# Reading an antibody interface on prophage pi2 protein 07

The surface that this antibody Fv covers on prophage pi2 protein 07, from Sporolactobacillus, is mostly helical, with a few loop residues alongside. It mixes acidic, basic and polar side chains with aromatic rings and a proline.

Target sequence: MENVQIILNEKFLQAEVQKLIRAEMVWWHMDDLRAKTGKSQNWLKDNILYQPRFRKELETFTHFPESQGDKWCFIADKMEQFLKLHFRDIFVQEECKVRRLG

Starting design: VH: EVQLVQSGGGLVKPGGSLRLSCAASGISLSDSVLSWVRQAPGKGLEWVSVIQDSGKTYYADSVKGRFTISRDNSKNTLYLQMNSLRAEDTAVYYCARYSFGYRGAPSIAYWGQGTLVTVSS VL: DIQMTQSPSSLSASVGDRVTITCRASQSISDSLNWYQQKPGKAPKLLIYAASRLQSGVPSRFSGSGSETEFTLTISSLHPDDFATYYCQQTYDTSRLTFGQGTKVEIK

Predicted structure:
Amino acid sequence: MENVQIILNEKFLQAEVQKLIRAEMVWWHMDDLRAKTGKSQNWLKDNILYQPRFRKELETFTHFPESQGDKWCFIADKMEQFLKLHFRDIFVQEECKVRRLG
Amino acid sequence: EVQLVQSGGGLVKPGGSLRLSCAASGISLSDSVLSWVRQAPGKGLEWVSVIQDSGKTYYADSVKGRFTISRDNSKNTLYLQMNSLRAEDTAVYYCARYSFGYRGAPSIAYWGQGTLVTVSS
Amino acid sequence: DIQMTQSPSSLSASVGDRVTITCRASQSISDSLNWYQQKPGKAPKLLIYAASRLQSGVPSRFSGSGSETEFTLTISSLHPDDFATYYCQQTYDTSRLTFGQGTKVEIK
């Protein structure tokens, strides 16, 4: 009987553990939002977090940093719902900006 | 103490070029929303251009295609390259850094001292 | 584009007067409205952001109100230091951060 030994490297295991942790988190920080969306912090700020049309909704589940060292914090379930609900609205603004330039 | 110190203004003939500089101290311009705002003699404030956190840029119609906003994070400096200058571009130019205060609301909390650009034959 | 219209264009007032300046937007801008004060030869100074939030260090005699399309800056009791030109700015369209044309407050 041949034994097969699977060697797990630390980087692979850490990546899989991080996926599981994010699935269970109640609060997200910016790194979690970046991982979930595949977008940079600056893209998220320009297109979502600092967009006035979203501010009234975002402020019900988002902590906006207000001083040096203060970090973004989101209620995970609410942010996920927001991203799904507003997907087209987020990219419609981007399309509008492109047409105005062009 | 936060300061935005401007340079690069002056007198230039129509069709000429200038580059305005705005060097910051006491505050970072990296990952910031920054604008140029101008004011013609005896007139009101006119927004000219913005560079967003991501580096995306936008321009007023009156300057689009002639002016270029940019930032050098290593020098903590904002620039405005002005080409094909016209008499109507004569103004005091202010650099502006936005702050994001109460629940992410943007406002210009920091202004440069202003630099005069005169476009005249 | 979102056009910002201020009224009046100028006014004369005495120390101690209550002064009211109006800014109207050509479309709804929620509360994305800032007020600035500018004195001759100086850069503008932020007074009010998000329609009604007083900037740190600004005297409490300044207040802002309004939403959507109509906004008001009020100086409850005018001080000698308040003779200046006041500008509103919309930040709703983050790609075009336009100003009103200004209101000059002069000593009577």
């Amino acid at each position: 009987m041949e034994n097969v030994q699977i060697i797990l490297n630390e980087k692979f295991l850490q990546a899989e553990v991080q996926k599981l942790i994010r699935a269970e988190m109640v609060w997200w920080h910016m790194d979690d939002l970046r991982a979930k969306t595949g977008k940079s912090q600056n893209w998220l700020k320009d297109n979502i977090l600092y967009q006035p049309r979203f501010r009234k909704e975002l402020e019900t589940f988002t902590h906006f940093p207000e001083s040096q060292g203060d970090k973004w914090c989101f209620i995970a379930d609410k942010m996920e719902q927001f991203l799904k609900l507003h997907f087209r609205d987020i990219f419609v603004q981007e399309e509008c900006k492109v047409r105005r330039l062009g | 103490e936060v300061q935005l110190v401007q340079s690069g203004g002056g007198l230039v003939k129509p069709g000429g070029s200038l580059r305005l500089s705005c060097a910051a101290s006491g505050i970072s311009l990296s990952d910031s929303v920054l604008s140029w705002v101008r004011q013609a003699p005896g007139k009101g404030l006119e927004w000219v251009s913005v560079i967003q956190d991501s580096g995306k840029t936008y321009y007023a119609d009156s300057v689009k295609g002639r002016f270029t906003i940019s930032r050098d994070n290593s020098k903590n400096t904002l620039y405005l390259q002005m080409n094909s200058l016209r008499a109507e571009d004569t103004a005091v130019y202010y650099c502006a850094r936005y702050s994001f205060g109460y629940r992410g609301a943007p406002s210009i909390a920091y202004w440069g001292q202003g630099t005069l650009v005169t476009v005249s034959s | 584009d979102i056009q910002m219209t201020q009224s009046p264009s100028s006014l004369s007032a005495s120390v101690g007067d209550r002064v009211t300046i109006t800014c109207r937007a050509s479309q709804s801008i929620s509360d994305s409205l800032n007020w600035y004060q500018q004195k001759p030869g100086k850069a503008p100074k932020l007074l009010i952001y998000a329609a009604s939030r007083l900037q740190s260090g600004v005297p409490s005699r300044f207040s802002g109100s309004g939403s959507e399309t109509e906004f008001t800056l009020t100086i409850s009791s005018l001080h000698p230091d308040d003779f200046a030109t006041y500008y509103c700015q919309q930040t709703y369209d983050t790609s075009r951060l336009t100003f009103g044309q200004g209101t000059k407050v002069e000593i009577k």

Every structure here is predicted, and every verdict on binding is computed from those structures rather than measured. Numbering runs sequentially along each chain, with no antibody scheme. Each variant is built on, and compared with, the best design so far, which we call the template.

## 1. Heavy-chain Y58 and light-chain D93

Heavy-chain Y58 rests against target K97 and L101, and light-chain D93 forms a salt bridge with target R100. With Y to R at position 58 and D to N at position 93, does the variant bind more tightly or more loosely?

More loosely, by prediction, and the template stays. No reliable binding arrangement emerges, so we can only infer why: both substitutions add net positive charge near basic target residues.

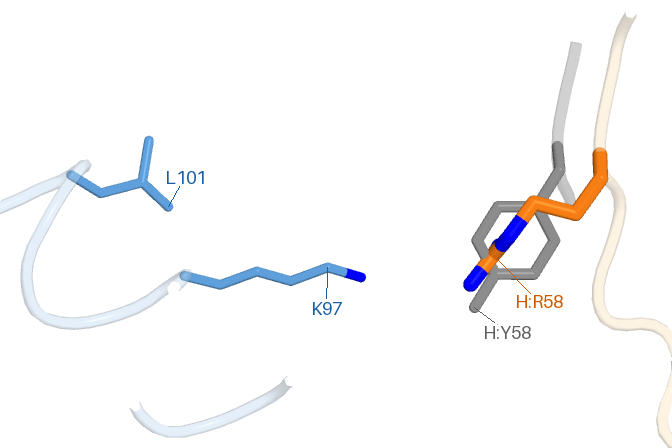
Y to R at heavy-chain position 58, with the old side chain gray, the new one orange and target K97 and L101 blue. Throughout, dashed lines are the polar contacts of just the one model drawn; the description keeps to bonds found in a majority of the models.

## 2. Heavy-chain S54 and light-chain Y92

Heavy-chain S54 touches target N42 and hydrogen-bonds to D46, while light-chain Y92 lies against target P52 and R53. Does S to R at position 54, with Y to F at position 92, favour binding or disfavour it?

It disfavours predicted binding, and we keep the template. The new contacts are uncertain. Arginine may be too long for serine's close polar fit, and phenylalanine lacks tyrosine's hydroxyl.

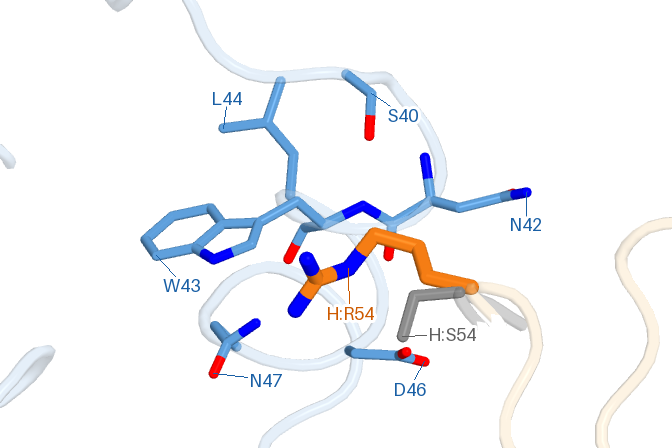
S to R at heavy-chain position 54, overlaid on the template's pose, among target residues including N42 and D46.

## 3. Heavy-chain Y58 and light-chain Y92

Now take Y to N at heavy-chain position 58, beside target K97 and L101, and Y to D at light-chain position 92, beside target P52 and R53. How does this variant compare with the template?

It is predicted to underperform and is set aside. Its placement is unresolved, but swapping two broad rings for short polar groups plausibly sacrifices packing surface.

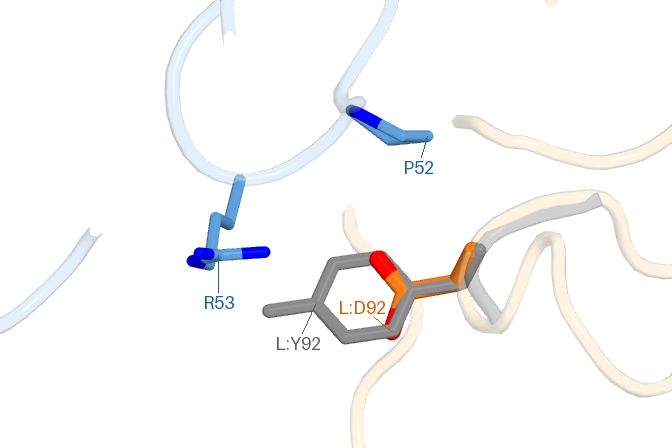
Y to D at light-chain position 92, overlaid on the template's pose, with target P52 and R53.

## 4. Heavy-chain G101 and Y102

In the CDR-H3 loop, G101 has no lasting target contact and Y102 only grazes target E66. Is G to P at position 101, with Y to I at position 102, harmful or helpful?

Harmful, the prediction suggests, so neither is kept. The contacts do not explain this, and the variant has no dependable pose. Proline may forbid a loop shape that glycine allows.

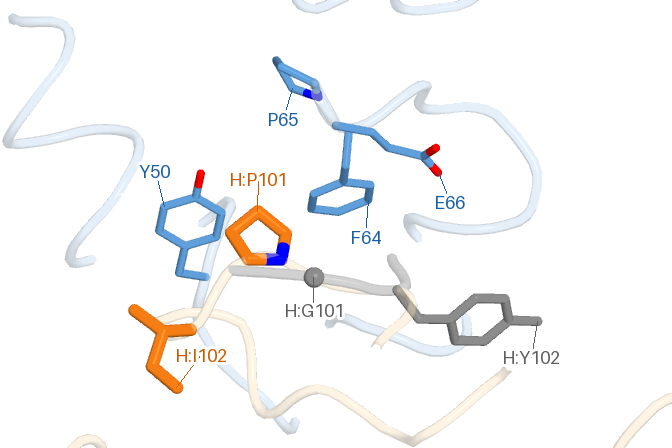
G to P at heavy-chain position 101 and Y to I at 102, with target Y50, F64, P65 and E66.

## 5. Heavy-chain D53 and light-chain S32

Heavy-chain D53 makes backbone hydrogen bonds with target N42 and D46 and a salt bridge with K45, though it sits near D46's like charge. Light-chain S32 hydrogen-bonds to target R55. Do D to K at position 53 and S to M at position 32 make a better or a worse binder?

A worse one, as modelled, and the template stands. With no trustworthy pose, we can only suspect that lysine repels target K45, or that the lost serine hydrogen bond matters.

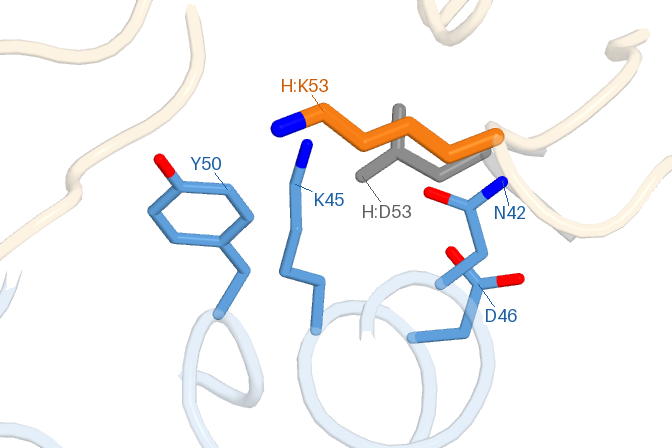
D to K at heavy-chain position 53, overlaid on the template's pose, with target N42, K45, D46 and Y50.

## 6. Heavy-chain F100 and light-chain Y92

Heavy-chain F100 leans on target Y50, and light-chain Y92 on target P52 and R53. Is F to N at position 100, with Y to F at position 92, a favourable change?

No, it is computed to be unfavourable, and we drop it. The complex is poorly defined. Asparagine probably covers the target's ring less well than a hydrophobic side chain, though the light-chain substitution may share the blame.

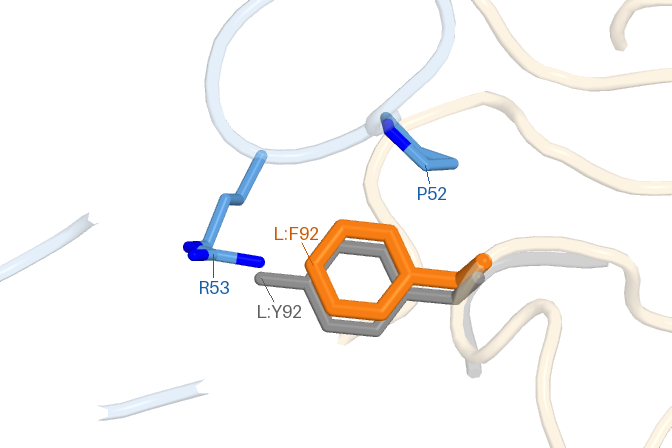
Y to F at light-chain position 92, overlaid on the template's pose, with target P52 and R53.

## 7. Light-chain Y92 and R96

Within CDR-L3, pair Y to F at position 92, against target P52 and R53, with R to N at position 96, which makes no consistent target contact. Should we expect tighter or looser binding?

Looser binding is predicted, with no clear pose, so the template remains. Every variant with light-chain F92 has lost, hinting that the hydroxyl matters, but light-chain R96 could also be supporting its loop.

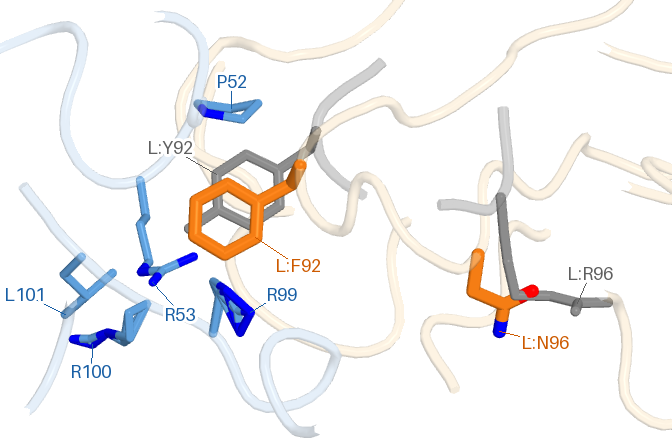
Y to F at light-chain position 92 and R to N at 96, with target P52, R53, R99, R100 and L101.

## 8. Heavy-chain D31 and P106

Heavy-chain D31, in CDR-H1, brushes target N42 and K45, and heavy-chain P106, in CDR-H3, just reaches target R55. Do D to S at position 31 and P to M at position 106 favour binding or disfavour it?

They favour it in the prediction, and both enter the template. Heavy-chain S31 hydrogen-bonds to target N42, while the methionine finds no steady partner. Heavy-chain Y58 loses its packing against target K97, as does heavy-chain R103 against target F64. The new hydrogen bond may explain the gain, but so might freeing the loop from proline.

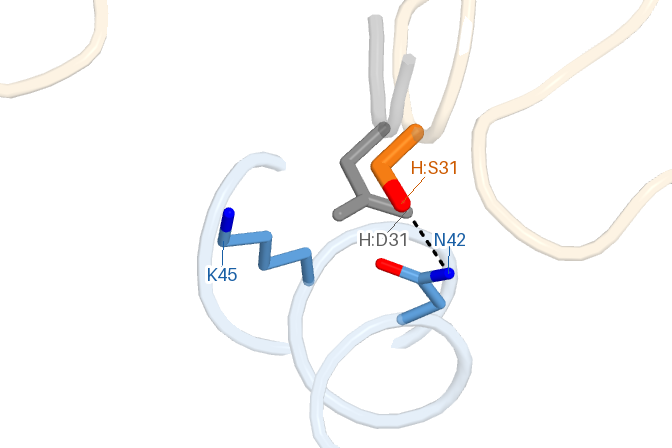
D to S at heavy-chain position 31, with target N42 and K45.

## 9. Heavy-chain G104 and light-chain S95

Heavy-chain G104 skims target Y50, R55 and F64, and light-chain S95 lightly touches target K97. How does a variant with G to D at position 104 and S to N at position 95 compare?

It is predicted to underperform by a wide margin and is discarded. No convincing pose is found. Perhaps the glycine lies where a side chain, especially a charged one, cannot fit beside the target's rings.

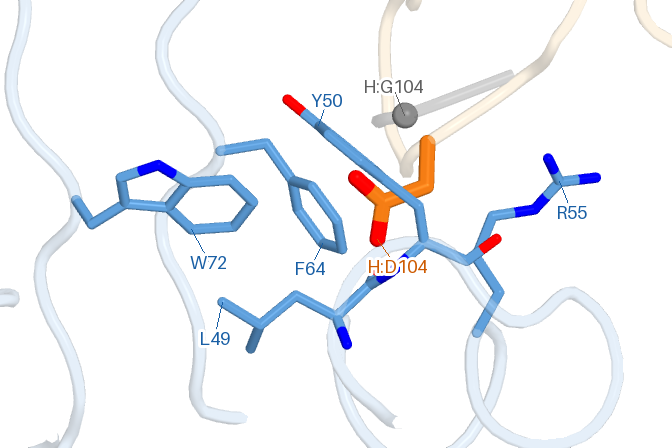
G to D at heavy-chain position 104, overlaid on the template's pose, with target L49, Y50, R55, F64 and W72.

## 10. Light-chain Y92 and D93

Light-chain Y92 still meets target P52 and R53, while its neighbour D93 now pairs with target K97. Is Y to L at position 92, with D to F at position 93, harmful or helpful?

Apparently harmful to predicted binding, so the template is unchanged. The new contacts cannot be read, but losing an aromatic ring at one position and a salt bridge at the other could each cost something.

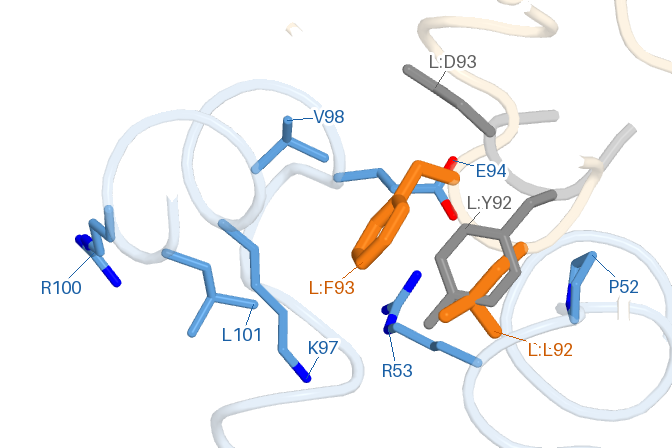
Y to L at light-chain position 92 and D to F at 93, with target residues including P52, R53, K97 and R100.

## 11. Heavy-chain D53 and light-chain L97

Heavy-chain D53 keeps its backbone hydrogen bonds with target N42 and D46 and remains near D46's charge, now without the K45 salt bridge. Light-chain L97 has no stable target contact. Do D to M at position 53 and L to K at position 97 give a better or a worse binder?

A better one, by prediction, and both are carried forward. Heavy-chain M53 retains the backbone bonds and nestles against target N42, K45, D46 and Y50. The new lysine has no regular partner, and light-chain T94 loses its packing against target P52.

Methionine probably relieves repulsion while adding contact. The lysine tried at position 53 also removed the acid, but would put a positive charge near target K45, so a neutral side chain may suit this spot.

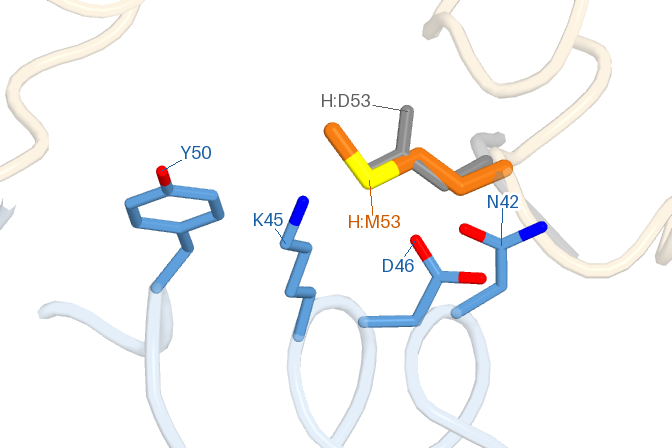
D to M at heavy-chain position 53, with target N42, K45, D46 and Y50.

## 12. Heavy-chain R103, light-chain D31 and Y92

Salt bridges join heavy-chain R103 to target E59 and light-chain D31 to target R55, while light-chain Y92 covers target P52 and R53. Is it favourable to combine R to M at position 103, D to P at position 31 and Y to R at position 92?

No, the prediction is strongly unfavourable, and the template holds. The pose is uncertain, but removing both salt bridges and placing arginine near target R53 probably spoils the charge match.

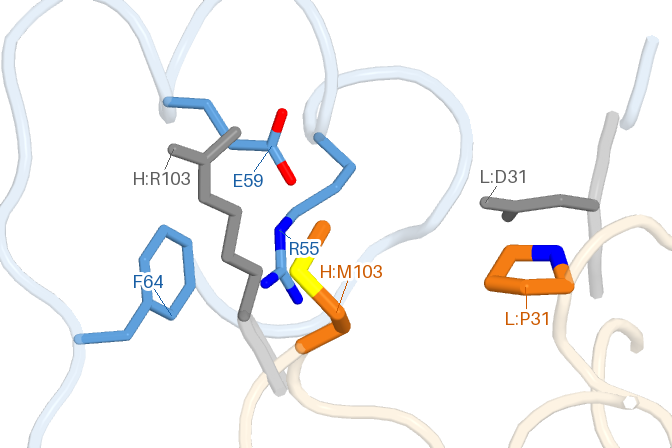
R to M at heavy-chain position 103 and D to P at light-chain position 31, with target R55, E59 and F64.

## 13. Heavy-chain G104, light-chain D31 and Y92

Heavy-chain G104 grazes target Y50 and F64, light-chain D31 pairs with target R55, and light-chain Y92 rests on target P52 and R53. With G to E at position 104, D to E at position 31 and Y to V at position 92, is binding tighter or looser?

Much looser, as computed, and none is kept. There is no reliable pose to inspect. Both acids tried at heavy-chain position 104 accompany large losses, which suggests crowding there, although neither is tested alone.

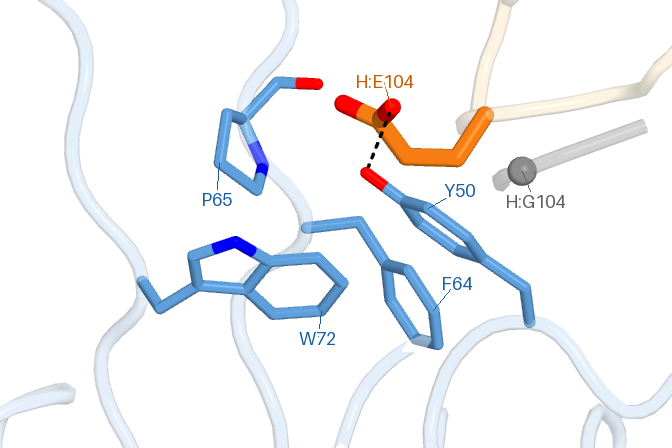
G to E at heavy-chain position 104, with target Y50, F64, P65 and W72.

## 14. Heavy-chain S31 and F100, light-chain D31

Heavy-chain S31 hydrogen-bonds to target N42, heavy-chain F100 contacts target Y50, and light-chain D31 bridges to target R55. Do S to N at heavy-chain position 31, F to I at position 100 and D to E at light-chain position 31 favour binding or disfavour it?

They favour predicted binding, and all three join the template. Heavy-chain N31 keeps the hydrogen bond and also presses against target N42. Heavy-chain I100 contacts target Y50, now joined by heavy-chain M106. Light-chain E31 has no steady contact, so that salt bridge seems dispensable here. Improved packing is a plausible cause, but no single substitution can claim the credit.

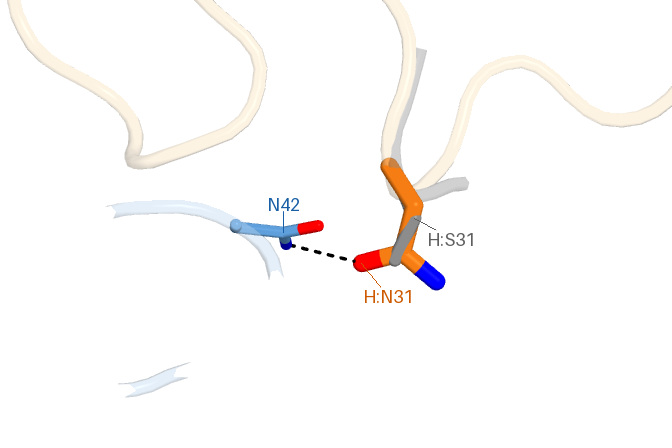
S to N at heavy-chain position 31, with target N42.

## 15. Heavy-chain I100 and light-chain S32

Heavy-chain I100 sits against target Y50, and light-chain S32 now touches target P52. How does a variant with I to F at position 100 and S to Y at position 32 compare with the template?

It is expected to underperform and is not adopted. Both rings keep their predecessors' partners, and light-chain T94 regains target P52. However, heavy-chain M53 loses target Y50, while heavy-chain R103 loses its packing against target E59 and F64 and approaches the like charge of target R55. The bulkier rings may displace their neighbours.

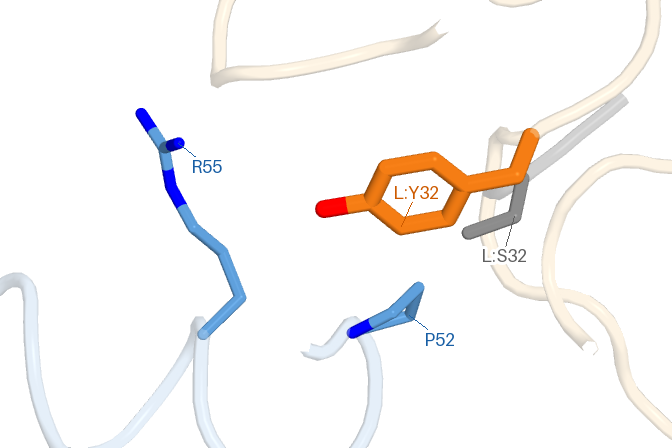
S to Y at light-chain position 32, with target P52 and R55.

## What this target asks of a binder

Variant 14 is the best overall. It is predicted to bind far better than the starting design, with moderate confidence in its modelled interface. It carries heavy-chain N31, M53, I100 and M106, and light-chain E31 and K97.

Final design: VH: EVQLVQSGGGLVKPGGSLRLSCAASGISLSNSVLSWVRQAPGKGLEWVSVIQMSGKTYYADSVKGRFTISRDNSKNTLYLQMNSLRAEDTAVYYCARYSIGYRGAMSIAYWGQGTLVTVSS VL: DIQMTQSPSSLSASVGDRVTITCRASQSISESLNWYQQKPGKAPKLLIYAASRLQSGVPSRFSGSGSETEFTLTISSLHPDDFATYYCQQTYDTSRKTFGQGTKVEIK

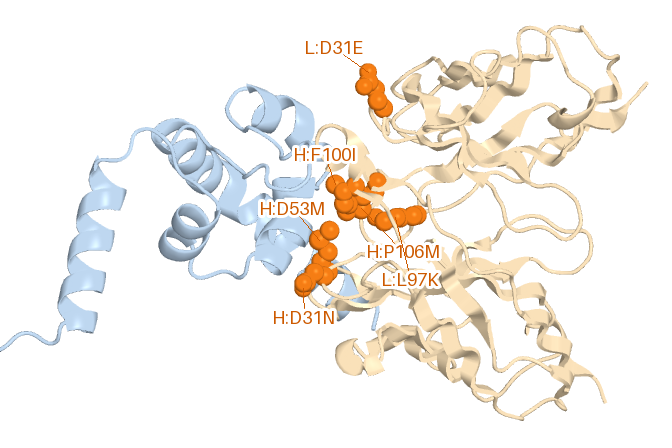
The final complex, with the target pale blue, the binder pale orange and side chains that differ from the start as orange spheres.

Since substitutions always come in groups here, preferences at single positions are inferences. At target N42 and D46, the predictions favour neutral hydrogen-bonding side chains at heavy-chain positions 31 and 54, with methionine at 53. Around target Y50, they favour aliphatic packing from heavy-chain M53, I100 and M106.

They also favour retaining heavy-chain R103, which pairs with target E59, and heavy-chain G104, which makes a backbone hydrogen bond with target R55 in the final model. Light-chain Y92 covers target P52 and R53, and light-chain T94 hydrogen-bonds to target Q51.

The predictions argue against acids at heavy-chain position 104, positive charges at heavy-chain positions 53, 54 and 58, and bulky rings together at heavy-chain position 100 and light-chain position 32. They also discourage replacing light-chain Y92, since every variant that does so fares worse.